Nanobody substitutions against hydroxyacid-oxoacid transhydrogenase

The target is hydroxyacid-oxoacid transhydrogenase from Enterobacterales.

Target sequence, possibly a single domain: MSGSGAVAKLNEKKEREAVTLVALYVAWKERFAVPVAAELVAREQPEHLREYFWVRLEHYRLVSAQFPDKNAPEYARKEDEIKK

Starting nanobody, numbered sequentially along the chain: QVQLQESGGGLVQPGGSLRLSCAASGFTFSENSMYWVRQAPEKGLEWVSTILDDGITKYYKESVKGRFTVSRDNAKNTLYLQMNSLKPEDAAQYYCATPEIDYDGGISAYRGQGTQVTVSS

All structures and binding outcomes here are computed predictions, not measurements.

1. The first mutant pairs Thr57Ala in CDR2 with Ile101Pro in CDR3. In the starting design, which serves as the baseline, Thr57 rests on target Tyr75 and Ile101 on target Tyr25. The mutant is predicted to bind about as well as the baseline, and neither substitution is kept. Ala57 still reaches Tyr75, so the threonine hydroxyl seems dispensable. Pro101 leaves Tyr25 and only grazes target Lys29, a loss perhaps offset by a new hydrogen bond from the binder's Gly106 backbone to target Glu44.

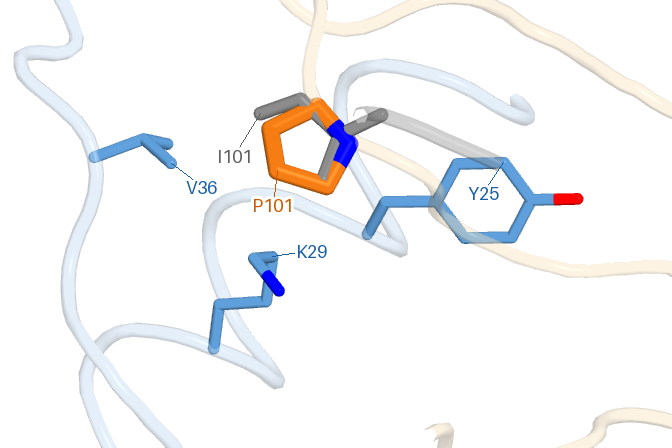
Ile101Pro, with the old side chain in gray, the new one in orange and target Tyr25, Lys29 and Val36 in blue. In every panel, a dashed line is a polar contact in that particular model; the description keeps to bonds found in a majority of the models.

2. Thr50Trp enlarges a CDR2 residue lying against target Trp28, and Pro99Leu replaces a CDR3 residue lying against target Tyr25. Predicted binding strength shrinks, and the baseline stands. The mutant cannot be placed reliably on the target. A bulky indole may crowd Trp28, though either substitution could be responsible.

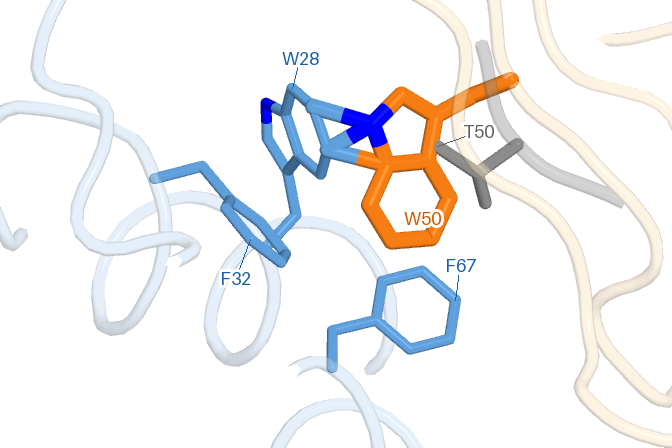
Thr50Trp beside target Trp28, Phe32 and Phe67.

3. Leu52Ile and Ile107Leu each swap a side chain for its isomer. Leu52 in CDR2 has no stable target contact, while Ile107 in CDR3 sits among target Val22, Tyr25, Val36 and Val41. Per the model, the pair probably impairs recognition of the target, and it is dropped. No dependable complex emerges to show why the altered branching matters.

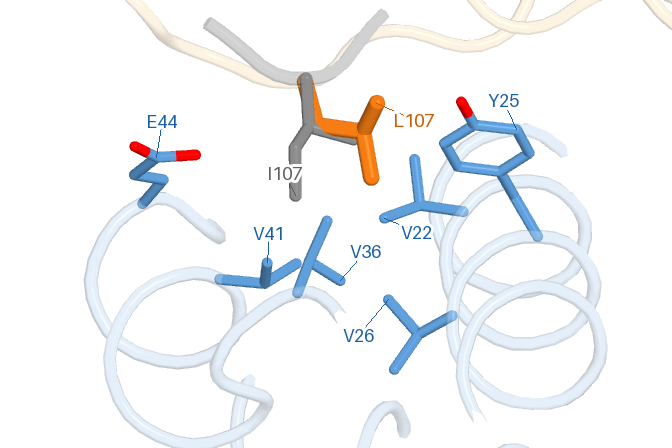
Ile107Leu among target Val22, Tyr25, Val36 and Val41.

4. Asn32His in CDR1 and Leu52Tyr put rings at two positions without a lasting target contact. This mutant is a weaker predicted binder than the baseline and is set aside. Its placement is uncertain, so contacts cannot explain the decline.

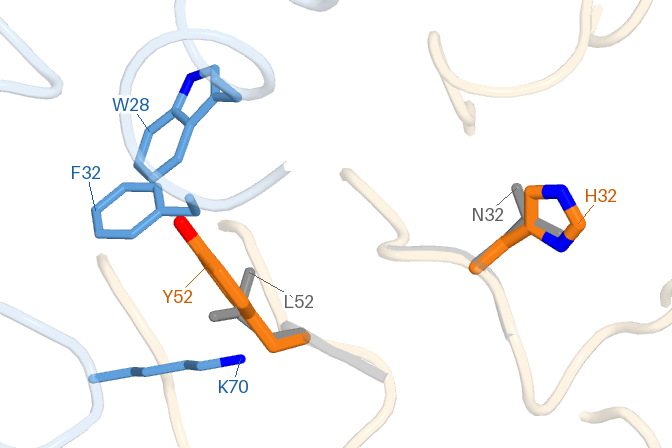
Leu52Tyr and Asn32His laid onto the baseline pose, near target Trp28, Phe32 and Lys70.

5. Tyr59Val trims a CDR2 residue that touches target Trp28, Phe32, Phe67 and Tyr75, and Ala109Tyr enlarges a CDR3 residue tucked against target Leu21 and Val22. Computed binding strength falls, and both are discarded. No reliable pose results. Valine may be too short for the aromatic cluster, or tyrosine too large for a space that suits a methyl group.

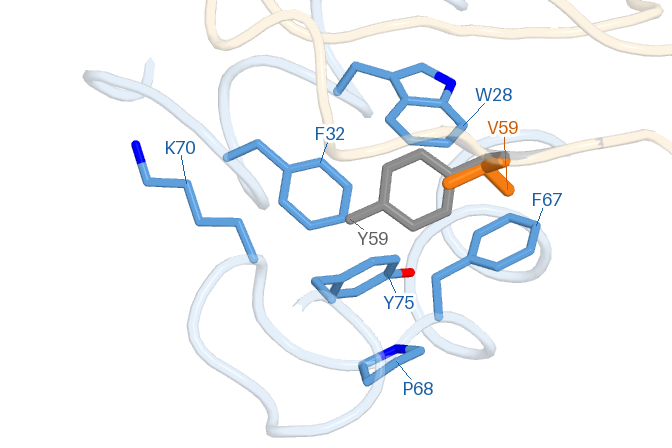
Tyr59Val laid onto the baseline pose, with target Trp28, Phe32, Phe67 and Tyr75.

6. Tyr35Arg replaces a CDR1 ring that meets target Leu24 and Trp28, while Leu52Gly removes a side chain with no steady partner. The model suggests that the pair impairs recognition, so the baseline is unchanged. The complex is poorly defined, but putting a charge against those nonpolar side chains is a plausible cost.

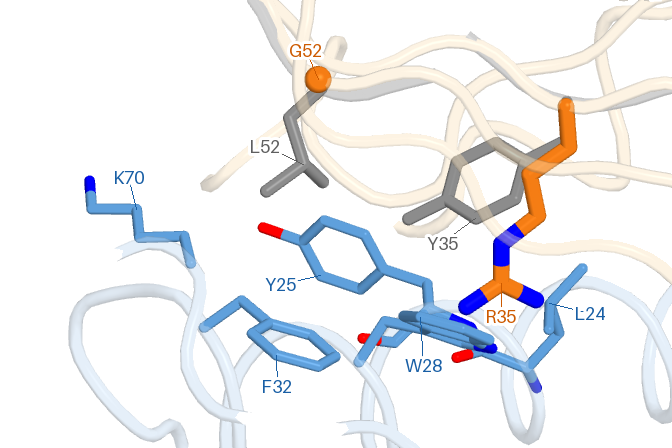
Tyr35Arg and Leu52Gly laid onto the baseline pose, near target Leu24, Trp28 and Phe32.

7. Asp54Glu, Pro99Val and Ile107Leu come together. Asp54 in CDR2 has no regular target contact, Pro99 touches target Tyr25, and Ile107 touches target Val22, Tyr25, Val36 and Val41. The mutant is predicted to be a far stronger binder and becomes the baseline. Glu54 stays unengaged, Val99 keeps Tyr25, and Leu107 keeps only Tyr25 and Val41. Binder Ala109 gains target Ala18, while binder Gln39 loses its hydrogen bond to target Glu17. These contacts do not account for so large a gain. Removing proline's backbone constraint may let CDR3 settle better, but no substitution is tested alone.

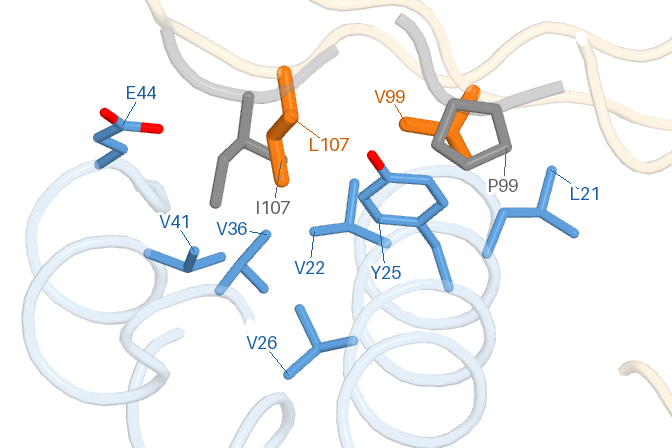
Ile107Leu and Pro99Val with target Leu21, Val22, Tyr25 and Val41.

8. Tyr35Gly and Tyr59Ala remove two rings, the first resting on target Leu24 and Trp28, the second on target Phe32, Phe67 and Tyr75. Predicted binding strength shrinks sharply, and neither is kept. The mutant finds no convincing pose, probably because so much nonpolar contact surface is gone.

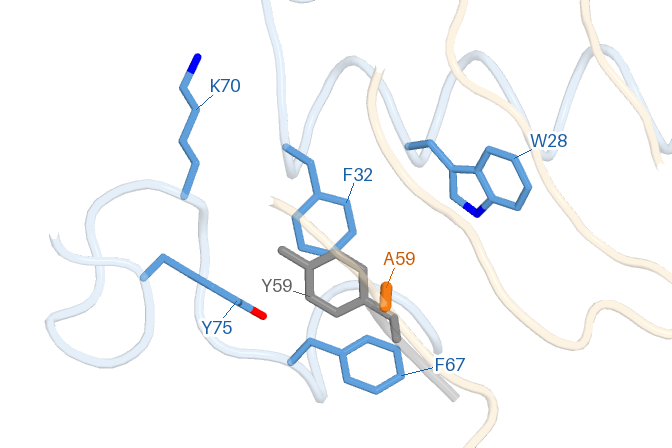
Tyr59Ala facing target Trp28, Phe32, Phe67 and Tyr75.

9. Ile56Ser changes a CDR2 residue without a stable contact, Val99Phe one on target Tyr25, and Leu107Val one on target Tyr25 and Val41. Per the model, the set probably impairs recognition severely, and mutant 7 remains the baseline. Ser56 stays unengaged, Phe99 adds target Leu21, and Val107 adds target Val22. Binder Tyr35 also reaches Tyr25, and binder Gln39 regains its bond to target Glu17. However, binder Ala97 and Ala109 lose target Leu21 and Ala18, respectively. The phenyl ring may wedge these small residues away from the helix, outweighing the added contacts.

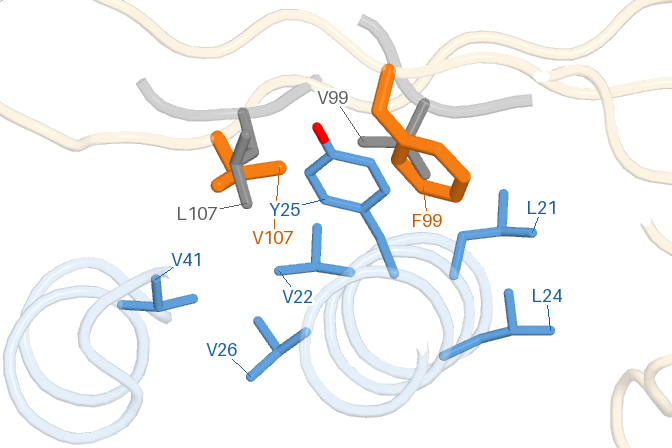
Leu107Val and Val99Phe with target Leu21, Val22, Tyr25 and Val41.

10. Gly106Leu adds a side chain at a CDR3 position with no consistent contact, and Leu107Met alters its neighbor on target Tyr25 and Val41. The mutant is a far weaker predicted binder and is dropped. With no trustworthy pose the cause is open, though branched bulk at 106 or a more flexible side chain at 107 could unsettle the loop.

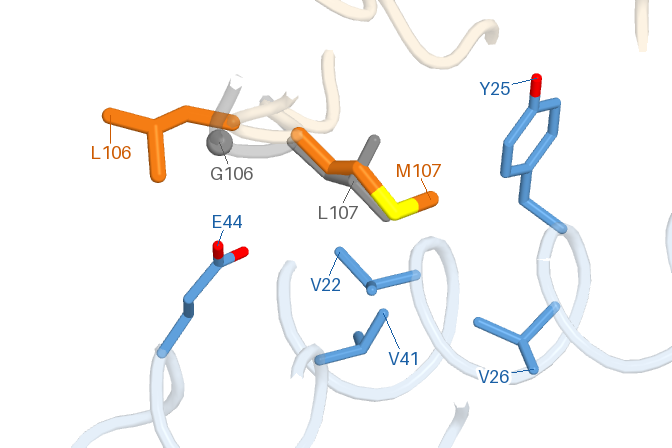
Leu107Met and Gly106Leu near target Tyr25, Val41 and Glu44.

11. Val99Tyr and Ile101Arg both lie by target Tyr25, which Val99 presses against and Ile101 only brushes. Modelled binding strength drops steeply, and the baseline holds. No clear binding geometry emerges. Together with mutant 9, this hints that position 99 has little room for a ring, although the arginine may contribute.

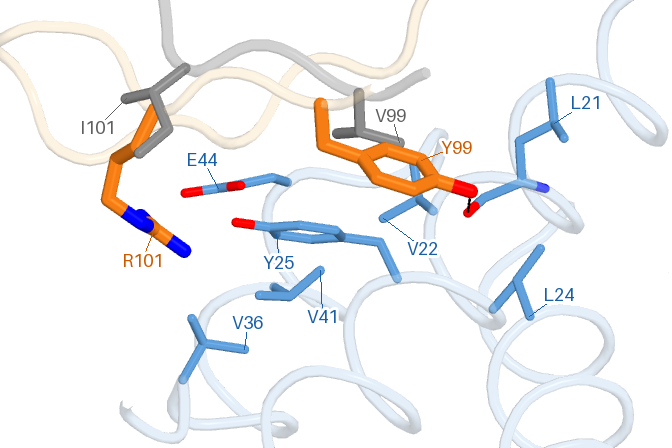
Val99Tyr and Ile101Arg around target Leu21, Tyr25 and Val36.

12. Tyr59Trp enlarges the ring on target Phe32, Phe67 and Tyr75, and Glu100Asp shortens a CDR3 residue with no steady partner. In the model, the pair probably enhances recognition, and both enter the baseline. Trp59 keeps those contacts and adds target Trp28, while Asp100 stays unengaged. Binder Trp47 loses target Tyr60, and target Lys13 gains a hydrogen bond from binder Gln39 but lies near the like charge of binder Arg111. The broader indole plausibly covers the aromatic cluster better, though Asp100 may share the credit.

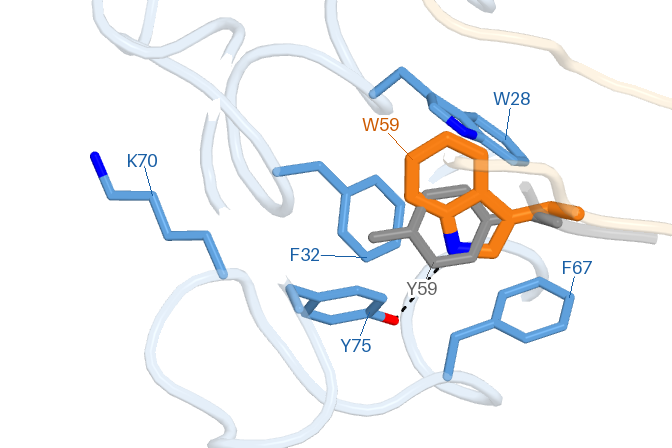
Tyr59Trp against target Trp28, Phe32, Phe67 and Tyr75.

13. Glu31Lys in CDR1 joins Trp59Tyr and Ile101Tyr. Glu31 grazes target Lys84, Trp59 covers target Trp28, Phe32, Phe67 and Tyr75, and Ile101 brushes target Tyr25 and Lys84. The mutant is expected to be a much weaker binder and is not adopted. The pose shifts, and binder Arg111 no longer sits close to target Lys13. Lys31 has no stable contact, Tyr59 keeps the same aromatic partners, and Tyr101 only skims Tyr25. A smaller ring at 59, or repulsion between Lys31 and target Lys84, may be involved.

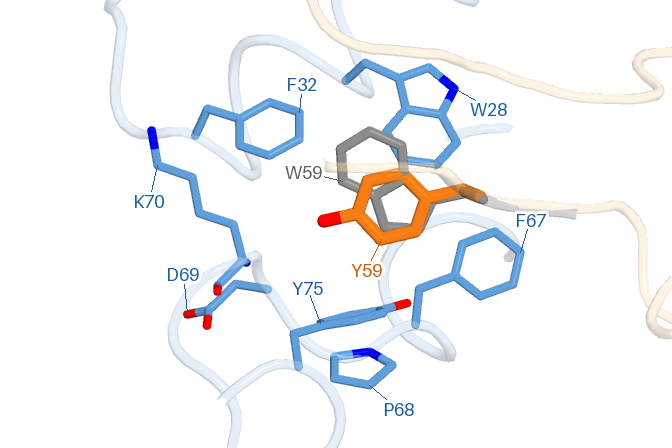
Trp59Tyr with target Trp28, Phe32, Phe67 and Tyr75.

14. Trp59Tyr and Ile101Tyr recur with Glu31 intact, again replacing the indole on the target's aromatic cluster and a light contact with target Tyr25 and Lys84. Predicted binding strength again shrinks greatly, and the baseline stays. Tyr59 retains the cluster and hydrogen bonds to the backbone of target Lys70, while Tyr101 hardly reaches Tyr25. The charge reversal at 31 is therefore not needed for a large loss.

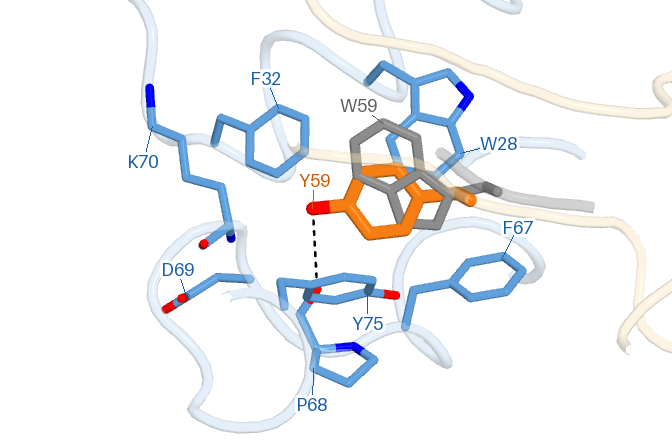
Trp59Tyr near target Phe32, Phe67, Lys70 and Tyr75.

15. Ser33Leu, at a CDR1 position with no lasting contact, accompanies Trp59Tyr at the target's aromatic cluster. Per the model, these probably impair recognition greatly, and mutant 12 remains the baseline. Contacts nevertheless multiply: binder Leu33 and Leu52 meet target Phe32, and Tyr59 adds target Pro68 and a hydrogen bond to target Tyr75. They do not explain the loss. Trp59Tyr is common to mutants 13 to 15, which points to the indole's value without isolating it.

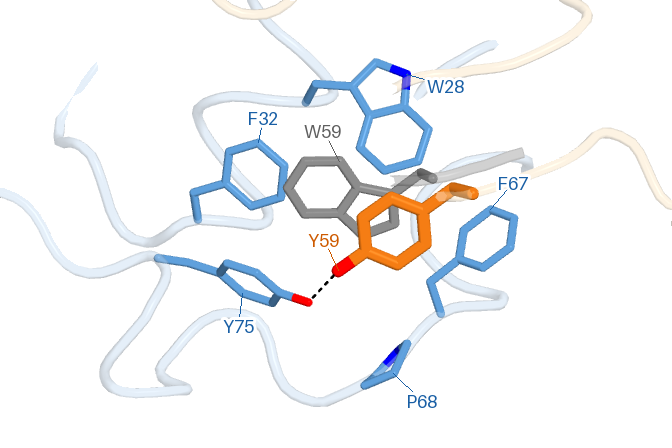
Trp59Tyr beside target Phe32, Phe67, Pro68 and Tyr75.

16. Leu52Ser makes an unengaged CDR2 residue small and polar, and Gly106Gln extends a residue that just reaches target Glu44. The mutant is predicted to be a stronger binder and becomes the baseline. Ser52 lightly touches target Glu81, and Gln106 lies against Glu44. Binder Tyr35 regains target Trp28, while binder Trp59 loses target Tyr75. Fuller contact with Glu44, the removal of an idle hydrophobic side chain, or both may help.

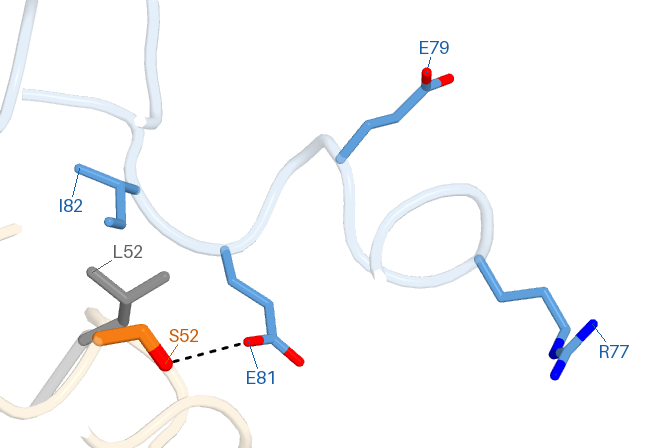
Leu52Ser near target Arg77, Glu79, Glu81 and Ile82.

17. Ser52Asn and Gln106Lys change the residues that graze target Glu81 and rest on target Glu44, respectively. Predicted binding strength persists at about the same level, so the baseline is retained. Asn52 has no stable contact, and binder Tyr35 loses target Trp28. Lys106 lies against Glu44 without forming a salt bridge, suggesting that a long polar side chain serves here whether neutral or positive.

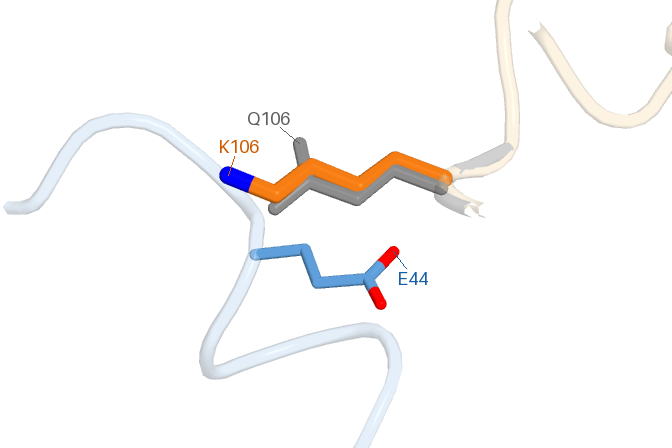
Gln106Lys beside target Glu44.

The best design overall is mutant 16, predicted to bind far more strongly than the start. It carries Leu52Ser, Asp54Glu, Tyr59Trp, Pro99Val, Glu100Asp, Gly106Gln and Ile107Leu.

Final sequence: QVQLQESGGGLVQPGGSLRLSCAASGFTFSENSMYWVRQAPEKGLEWVSTISDEGITKWYKESVKGRFTVSRDNAKNTLYLQMNSLKPEDAAQYYCATVDIDYDGQLSAYRGQGTQVTVSS

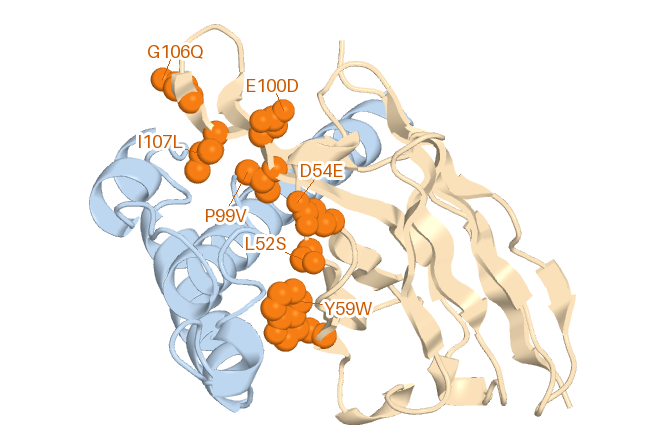
The final complex, with the target in pale blue, the binder in pale orange and side chains that differ from the start as orange spheres.

The predictions favor a binder that covers the target's nonpolar helical face. In the confidently modelled final complex, binder Tyr35, Trp47, Thr50 and Trp59 surround target Trp28, with Trp59 also reaching target Phe32, Phe67 and Ile82. Rings at 35 and 59, preferably tryptophan at 59, and a small residue at 50 appear to suit this patch. Framework residues Val37, Leu45 and Arg111, which like Trp47 are never varied, gather on target Leu21. In CDR3 the predictions favor modest aliphatic side chains: Val99 on target Tyr25, Leu107 on target Tyr25 and Val41, and Ala109 on target Ala18 and Leu21.

Polar groups suit the rim. Binder Arg111 forms a salt bridge with target Glu17, and binder Gln106 and the Leu107 backbone engage target Glu44. In the final model, binder Asp100 also pairs with target Lys84, and binder Asp53 hydrogen bonds to the backbone of target Lys83.

The predictions disfavor stripping the rings from binder positions 35 and 59, or adding aromatic bulk at 50, 99, 101 or 109, although each of these lessons rests on combined substitutions. Extra contacts alone are a poor guide, since mutants 9 and 15 gain them and are still predicted to bind far more weakly.